Client: The target is a bacterial aspartate kinase: MTDPQKIETGGLIYKGHISMVGLIGIPTQPGIGGRYFSHLAEADIHVELIVNLFDGDKYDHILVCVDRDNFDATLEITQKIHEMVGSQSIIHDRNVALVCISSLDFEESQVIAGHMFKTLGDNDINILGISSSVSSVTCMIEDKDLDKALFELRQAFIL

My starting minibinder is: QEPKFNFGKFFKEMDEEEQKIMAKFMTDAVFALFGGNFILIGEPTKKLKKEFKDFIKKLAKSKKEKVRNEAKLLLKLLKKGKLKIISLEKN

A model of the two together, with the target as the first chain:
């Protein structure tokens, strides 16, 4: 029986010391997202990740990741927009991290994703969110798990 | 106090074929969200939404108790509207 083979990749990028804030159930109206991002920009809040999701007929959802030092300010702005537009709820996690593995030579994201999910899951690292592109897969995890995730991913992939 | 859905534990307990199928769904049409609940998001066609639901229904009949229980939780969350299959915005 051969050893499991490592998957070749384009590399591992990660960011700790970040927070997630999400605005859930935004009524579908033009300009609400732009208003939210304008308020963040006016406060000089750099956004590390944006996820904008459309719920088909009725609602949008926006999630942002920011440096943890900006968590309180981001949450305050998010609360203001929530009240202004009548969204359903706010979600947040002060202590998250992102780990991202890119593909090499057009390898499909799903192969990388499956190997990432297995590696993290086998090591009891909770996956809080997943984002993928044609060239990369990003997982959001708890910040406390970042060092373990990096160690295990470096063992499981050729980086 | 209520058990929360944990994608990593769910995925870990699937067999290798099930893991490949789930990974494809999670990268092609599905994005998992934080928020105390798992929100499946993507740009699924009607066919892909049906295929995902059918796959989870199969997992809900799994001989492995942990896979079966987590799949049943996902189906329950879908019925309550706390888990949605929604589109990403195209631009």
């Amino acid at each position: 029986m051969t050893d499991p083979q490592k998957i070749e990749t384009g590399g591992l990028i990660y960011k700790g010391h970040i927070s997630m804030v999400g605005l859930i159930g935004i009524p579908t109206q033009p300009g609400i997202g732009g208003r939210y991002f304008s308020h963040l920009a006016e406060a000089d809040i750099h956004v590390e990740l944006i996820v904008n999701l459309f719920d088909g007929d009725k609602y949008d959802h926006i999630l942002v990741c920011v440096d943890r030092d900006n968590f309180d300010a981001t949450l305050e702005i998010t609360q203001k927009i929530h009240e202004m537009v009548g969204s359903q709820s706010i979600i947040h996690d002060r202590n998250v991290a992102l780990v991202c593995i890119s593909s090499l030579d057009f390898e499909e994201s799903q192969v990388i994703a499956g190997h990432m999910f297995k590696t993290l899951g086998d090591n009891d690292i909770n996956i809080l969110g997943i984002s993928s592109s044609v060239s990369s897969v990003t997982c959001m995890i708890e910040d406390k798990d970042l060092d373990k995730a990096l160690f295990e991913l470096r063992q499981a992939f050729i980086l | 106090q209520e058990p929360k859905f944990n994608f990593g534990k769910f995925f870990k307990e699937m067999d290798e074929e099930e893991q490949k199928i789930m990974a494809k769904f999670m990268t092609d049409a599905v994005f998992a969200l934080f928020g105390g609940n798992f929100i499946l998001i993507g740009e699924p066609t009607k066919k892909l939404k049906k295929e995902f639901k059918d796959f989870i229904k199969k997992l809900a009949k799994s001989k492995k108790e942990k896979v079966r229980n987590e799949a049943k939780l996902l189906l329950k969350l879908l019925k309550k509207g706390k888990l949605k299959i929604i589109s990403l915005e195209k631009n």

Consultant: Every structure and every effect on binding here is a computational prediction, not a measurement.

Client: What does F38K+I86A do?

Consultant: The binder's Phe38 has no steady target contact, while its Ile86 rests against the target's Leu53, Phe54 and Asp55. Predicted binding is stronger, so this becomes the working design. Ala86 keeps Leu53 and Asp55, and Lys38 grazes the target's Ile24 and Ser89. The binder's Val30, Phe31 and Leu33 gain contacts, though its Asn6 loses a hydrogen bond. The strands may settle more closely, but neither mutation can be credited alone.

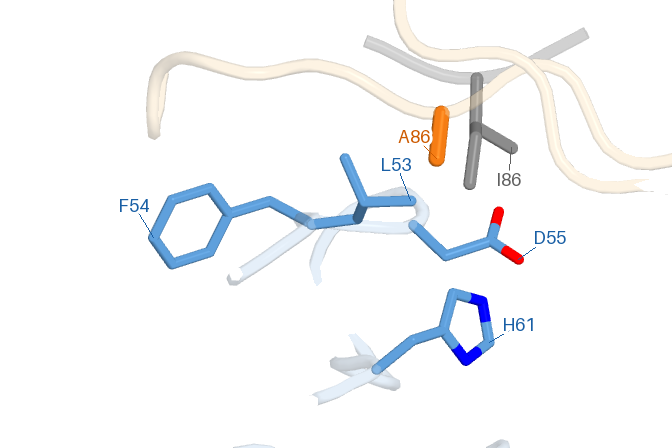
I86A beside the target's Leu53, Phe54, Asp55 and His61, with the old side chain gray, the new one orange and target residues blue. Only one of the repeated predictions is pictured each time, with dashes for its possible hydrogen bonds; only those that persist from model to model count as bonds in the text.

Client: What about A23M?

Consultant: The binder's Ala23, in its second helix, lightly touches the target's Gln110, Ala113, Gly114 and Phe117. The predicted effect is strongly negative. No reliable binding arrangement emerges, perhaps because methionine cannot fit so close to the target's helix.

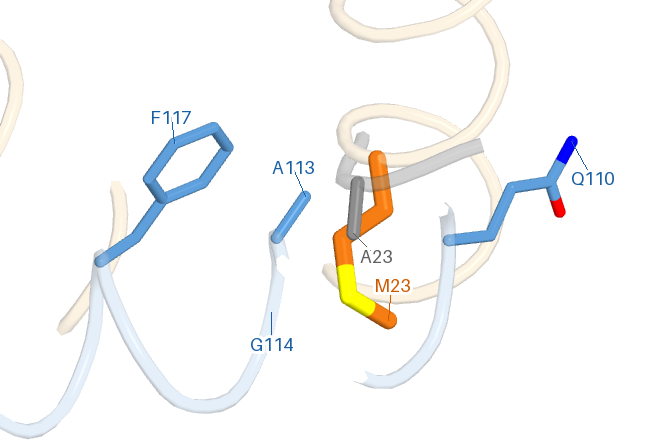
A23M with the target's Gln110, Ala113, Gly114 and Phe117.

Client: And F11H, in the first helix?

Consultant: The binder's Phe11 lies against Gly114, Phe117 and Lys118 on that same target helix. Predicted binding is essentially unchanged, so Phe11 stays. Histidine keeps the latter two contacts, and the binder's Asn6 and Lys12 each add one. A smaller, more polar ring apparently suffices.

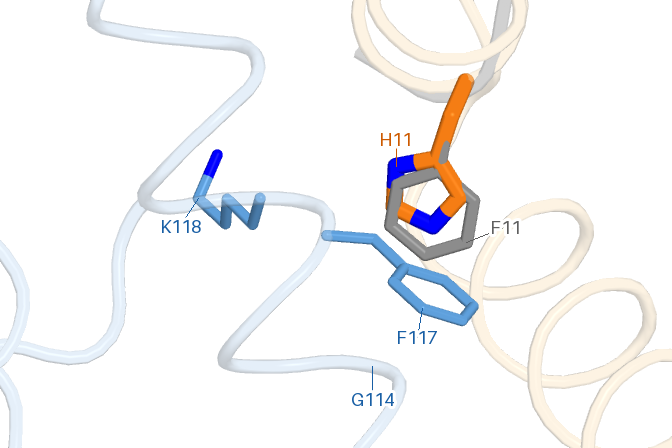
F11H with the target's Gly114, Phe117 and Lys118.

Client: How does G8A fare?

Consultant: Gly8, also in the binder's first helix, only brushes the target's Gly121 and Ile127. The predicted effect is positive, and Ala8 joins the working design. Its methyl group nestles against the target's Asn126 and Ile127, probably filling a small gap. Alanine also favors a helix more than glycine does.

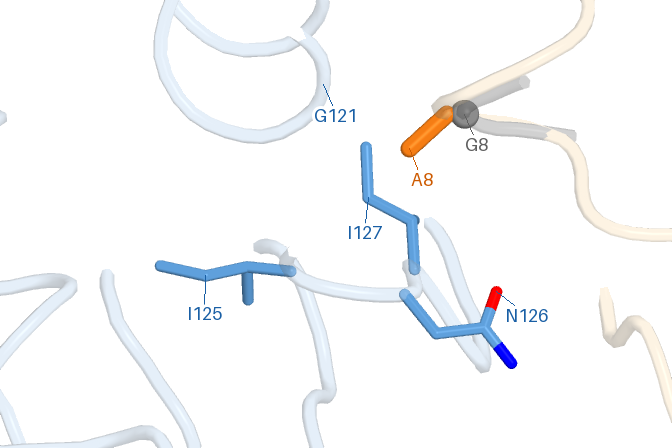
G8A with the target's Gly121, Ile125, Asn126 and Ile127.

Client: What happens with M26E+A32I?

Consultant: The binder's Met26 sits on the target's Phe117 and Ile130, and its Ala32 shares a backbone hydrogen bond with Ile130. Predicted binding is much weaker. Glu26 keeps both contacts and hydrogen-bonds to the target's Ser132, but puts a charge on a hydrophobic patch. Ile32 meets the target's Val51 and loses the backbone bond, while the binder's Phe31 shifts off the target's Leu53 and Leu63. Either mutation could be responsible.

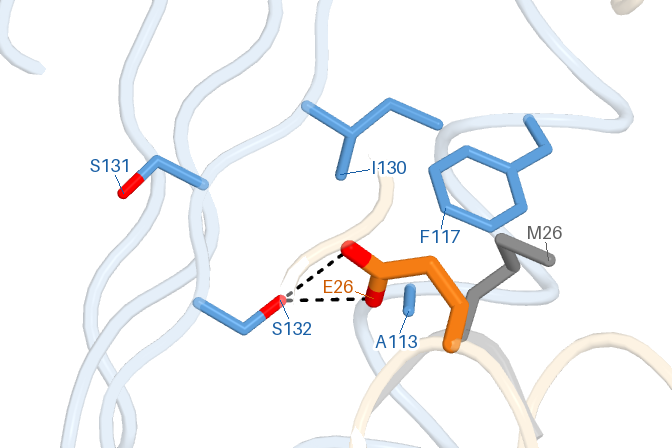
M26E with the target's Ala113, Phe117, Ile130, Ser131 and Ser132.

Client: And A32G on its own?

Consultant: Ala32, in the binder's first strand, pairs with the target's Ile130 through its backbone. Here the predicted effect is negative. The hydrogen bond survives, so lost contacts do not explain this; glycine's flexibility may loosen the strand.

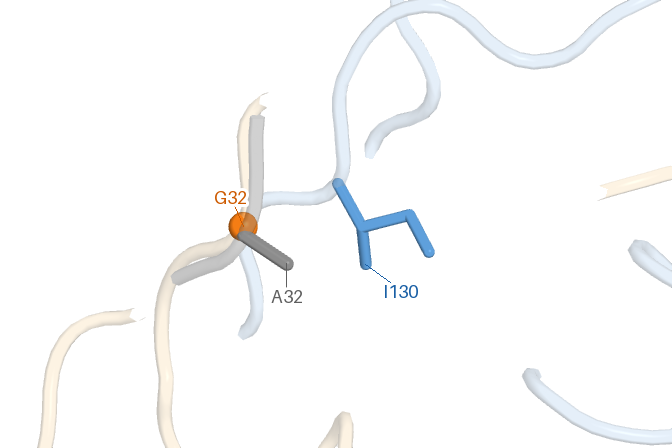
A32G with the target's Ile130.

Client: What does E89V do?

Consultant: Glu89, in a binder loop, makes only glancing contact with the target's Phe54. Predicted binding is far weaker. Valine grazes Phe54 too, while the binder's Phe31 loses the target's Leu63 and its Lys12 gains a hydrogen bond. These small shifts hardly account for so large a drop.

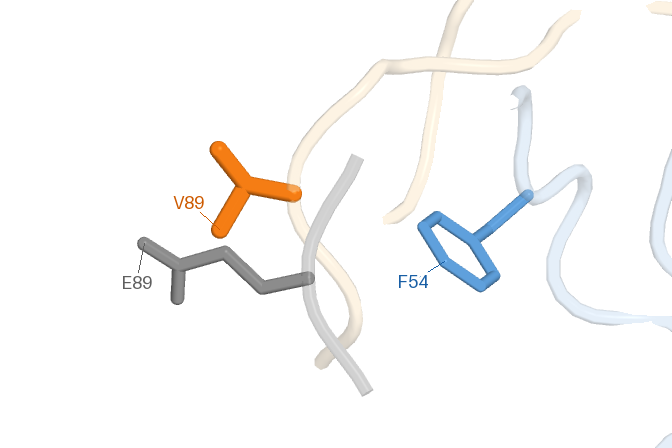
E89V with the target's Phe54.

Client: What about L40Y+S87V?

Consultant: The binder's Leu40 leans on the target's Leu53 and His61. Its Ser87 lies against the target's Phe54, their backbones hydrogen-bonded. The pair has a negative predicted effect. Tyr40 trades Leu53 for the target's Ile24, and Val87 loses the backbone bond, leaving only light contacts. Weakened strand pairing is a plausible cause, but this step cannot separate the two mutations.

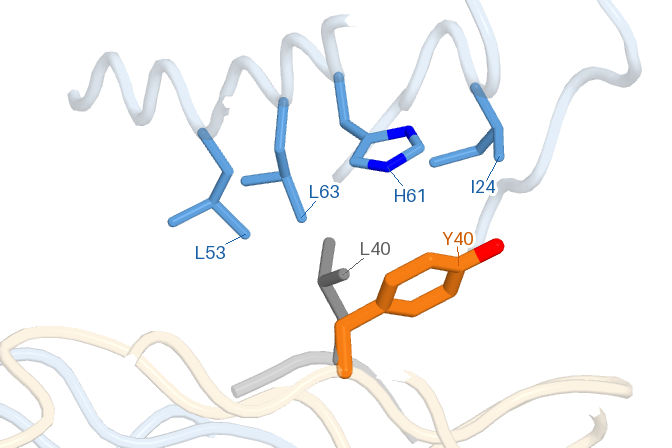
L40Y with the target's Ile24, Leu53, His61 and Leu63.

Client: How about F31Y?

Consultant: The binder's Phe31 covers Val51, Leu53 and Leu63, a hydrophobic cluster on the target's strands. With tyrosine, predicted binding is weaker. The ring keeps Val51 and Leu63 but exchanges Leu53 for the target's Ser131. Accommodating the hydroxyl probably pulls it off part of the cluster.

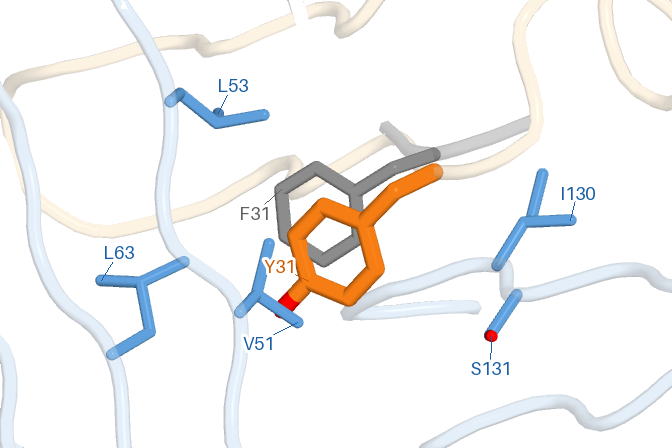
F31Y with the target's Val51, Leu53, Leu63, Ile130 and Ser131.

Client: And T27P?

Consultant: Thr27, in the binder's second helix, contacts the target's Ser109, Gln110 and Ser132, with a backbone hydrogen bond to the last. The predicted effect is large and negative. Proline retains only Gln110, and the binder's Leu33 loses the target's Leu63. Proline's rigid ring likely distorts the helix, costing the hydrogen bond.

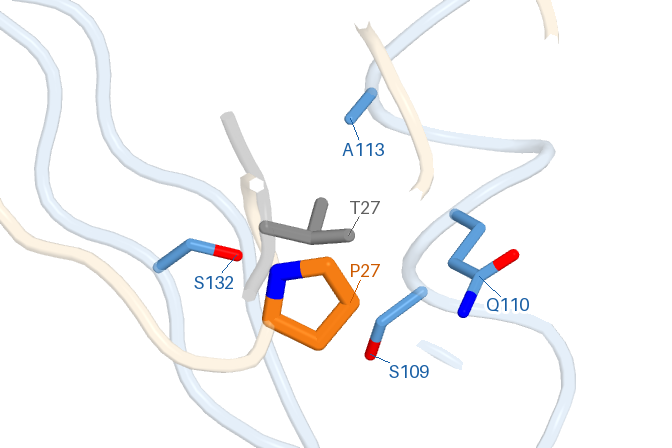
T27P with the target's Ser109, Gln110, Ala113 and Ser132.

Client: What comes of F11A+E89L?

Consultant: The binder's Phe11 rests on the target's Gly114, Phe117 and Lys118, while its Glu89 skims the target's Phe54. Predicted binding is much weaker, and the binder cannot be placed with confidence. Removing the ring may leave a hollow, but replacing Glu89 was already costly by itself, so Ala11 cannot be singled out.

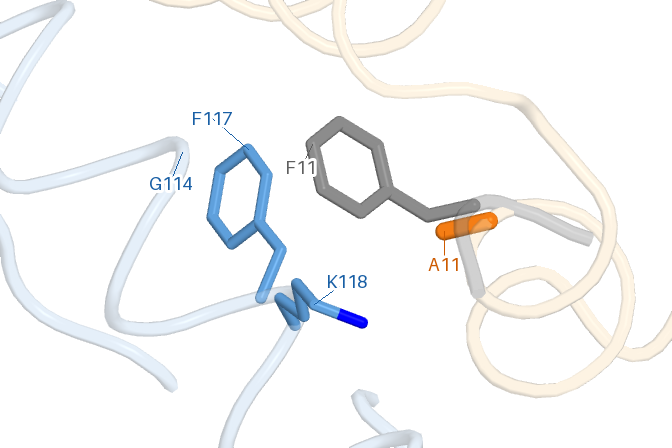
F11A laid onto the earlier design's pose, with the target's Gly114, Phe117 and Lys118.

Client: What about A23F?

Consultant: The binder's Ala23 just reaches the target's Gln110, Gly114 and Phe117. The predicted effect is sharply negative, with no dependable placement of the binder. Together with methionine, this suggests that the light contacts reflect a tight space with no room for bulk.

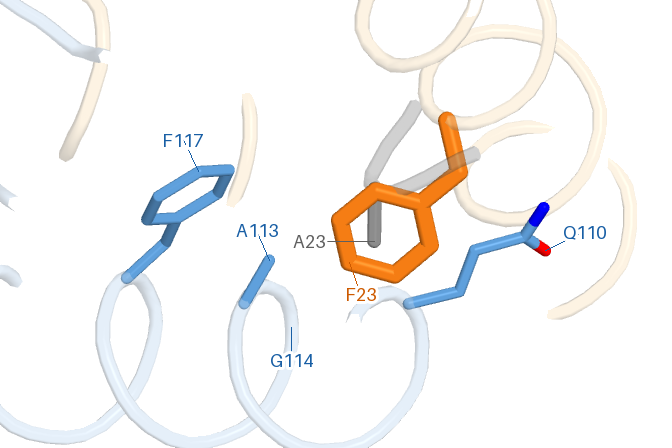
A23F with the target's Gln110, Ala113, Gly114 and Phe117.

Client: How does S87W fare?

Consultant: Ser87, in the binder's third strand, touches the target's Phe54 and pairs with its backbone. Predicted binding is weaker. Tryptophan preserves both interactions, so the contacts leave the result unexplained; its large ring finds no additional partner.

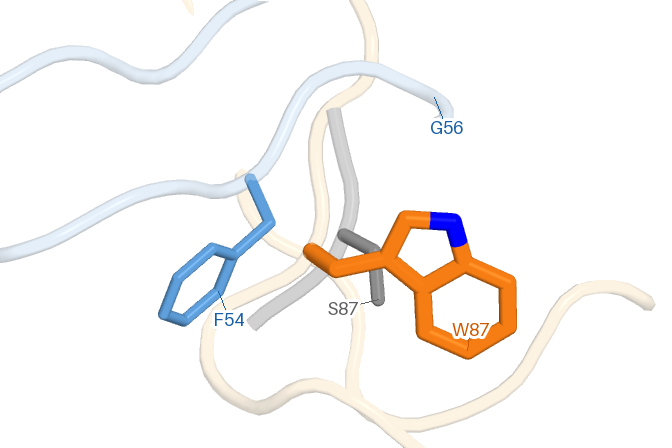
S87W with the target's Phe54 and Gly56.

Client: And F31L?

Consultant: The binder's Phe31 spans the target's Val51, Leu53 and Leu63. The predicted effect is negative. Leucine holds the first two but misses Leu63, and new contacts from the binder's Val30, Lys38 and Lys84 do not compensate. Like tyrosine, it covers only part of the cluster, which suggests phenylalanine's shape matters.

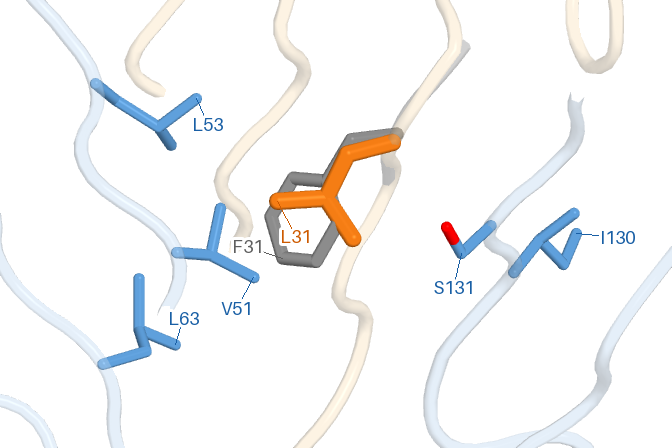
F31L with the target's Val51, Leu53, Leu63, Ile130 and Ser131.

Client: What does G35H do?

Consultant: Gly35, in the binder's first strand, has no consistent contact with the target. Predicted binding is much stronger, and His35 enters the working design. Its ring lies against the target's Ile91, although the binder's Asn6 loses touch with the target's Asn126. Histidine probably extends the interface over unused hydrophobic surface, and replacing glycine may also steady the strand.

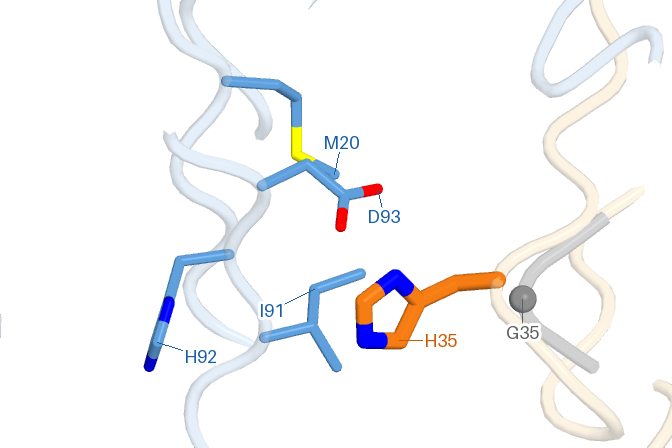
G35H with the target's Met20, Ile91, His92 and Asp93.

Client: What about L33Y?

Consultant: The binder's Leu33 sits against the target's Met20 and Leu63. The predicted effect is about neutral, so leucine stays. Tyrosine keeps both, adds the target's Ile91, Leu128 and Met140, and hydrogen-bonds to its Asp93. The cost of burying a hydroxyl may offset the extra contacts.

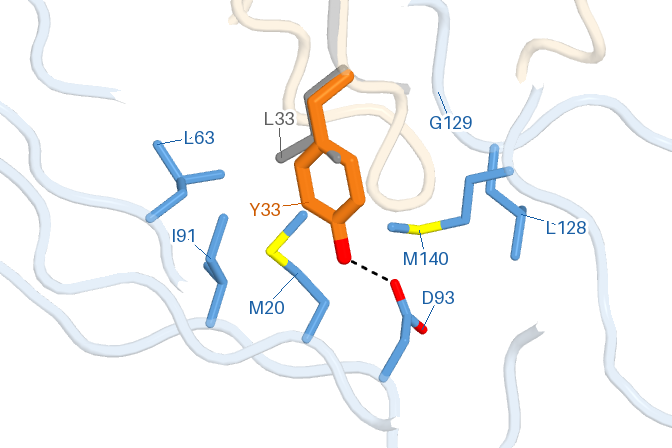
L33Y with the target's Met20, Leu63, Ile91, Asp93, Leu128, Gly129 and Met140.

Client: Which design comes out best?

Consultant: The one carrying G8A+G35H+F38K+I86A. Its predicted binding is much stronger than the starting design's, and its interface is modelled with confidence. Its sequence is: QEPKFNFAKFFKEMDEEEQKIMAKFMTDAVFALFHGNKILIGEPTKKLKKEFKDFIKKLAKSKKEKVRNEAKLLLKLLKKGKLKIASLEKN

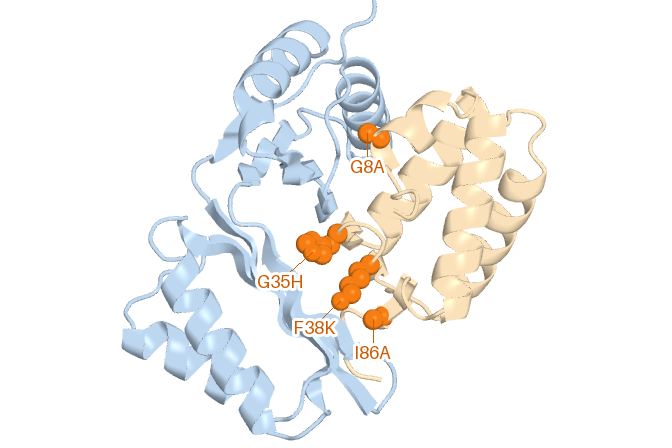
The final complex, with the target pale blue, the binder pale orange and side chains that differ from the start as orange spheres.

Client: So what does this target want from a binder?

Consultant: The predictions favor backbone pairing backed by well-fitted hydrophobic side chains. The binder's Val30, Ala32 and Phe34 pair with the target's Ser132, Ile130 and Leu128, and its Ser87 with the target's Phe54. The binder's Phe31 is preferred over the target's Val51, Leu53 and Leu63, and its His35 beside the target's Ile91. Binder position 33 accepts leucine or tyrosine.

On the helical side, the binder's Phe7, Phe11 and Met26 gather around the target's Phe117, with histidine tolerated at 11. The binder's Lys12 forms a salt bridge with the target's Asp124. Alanine is favored at binder positions 8 and 23, and threonine at 27.

In the binder, the predictions argue against bulk at 23, proline at 27, glycine at 32, tryptophan at 87 and valine in place of Glu89. A lightly touching residue is not necessarily free to change, and extra contacts alone do not ensure stronger predicted binding.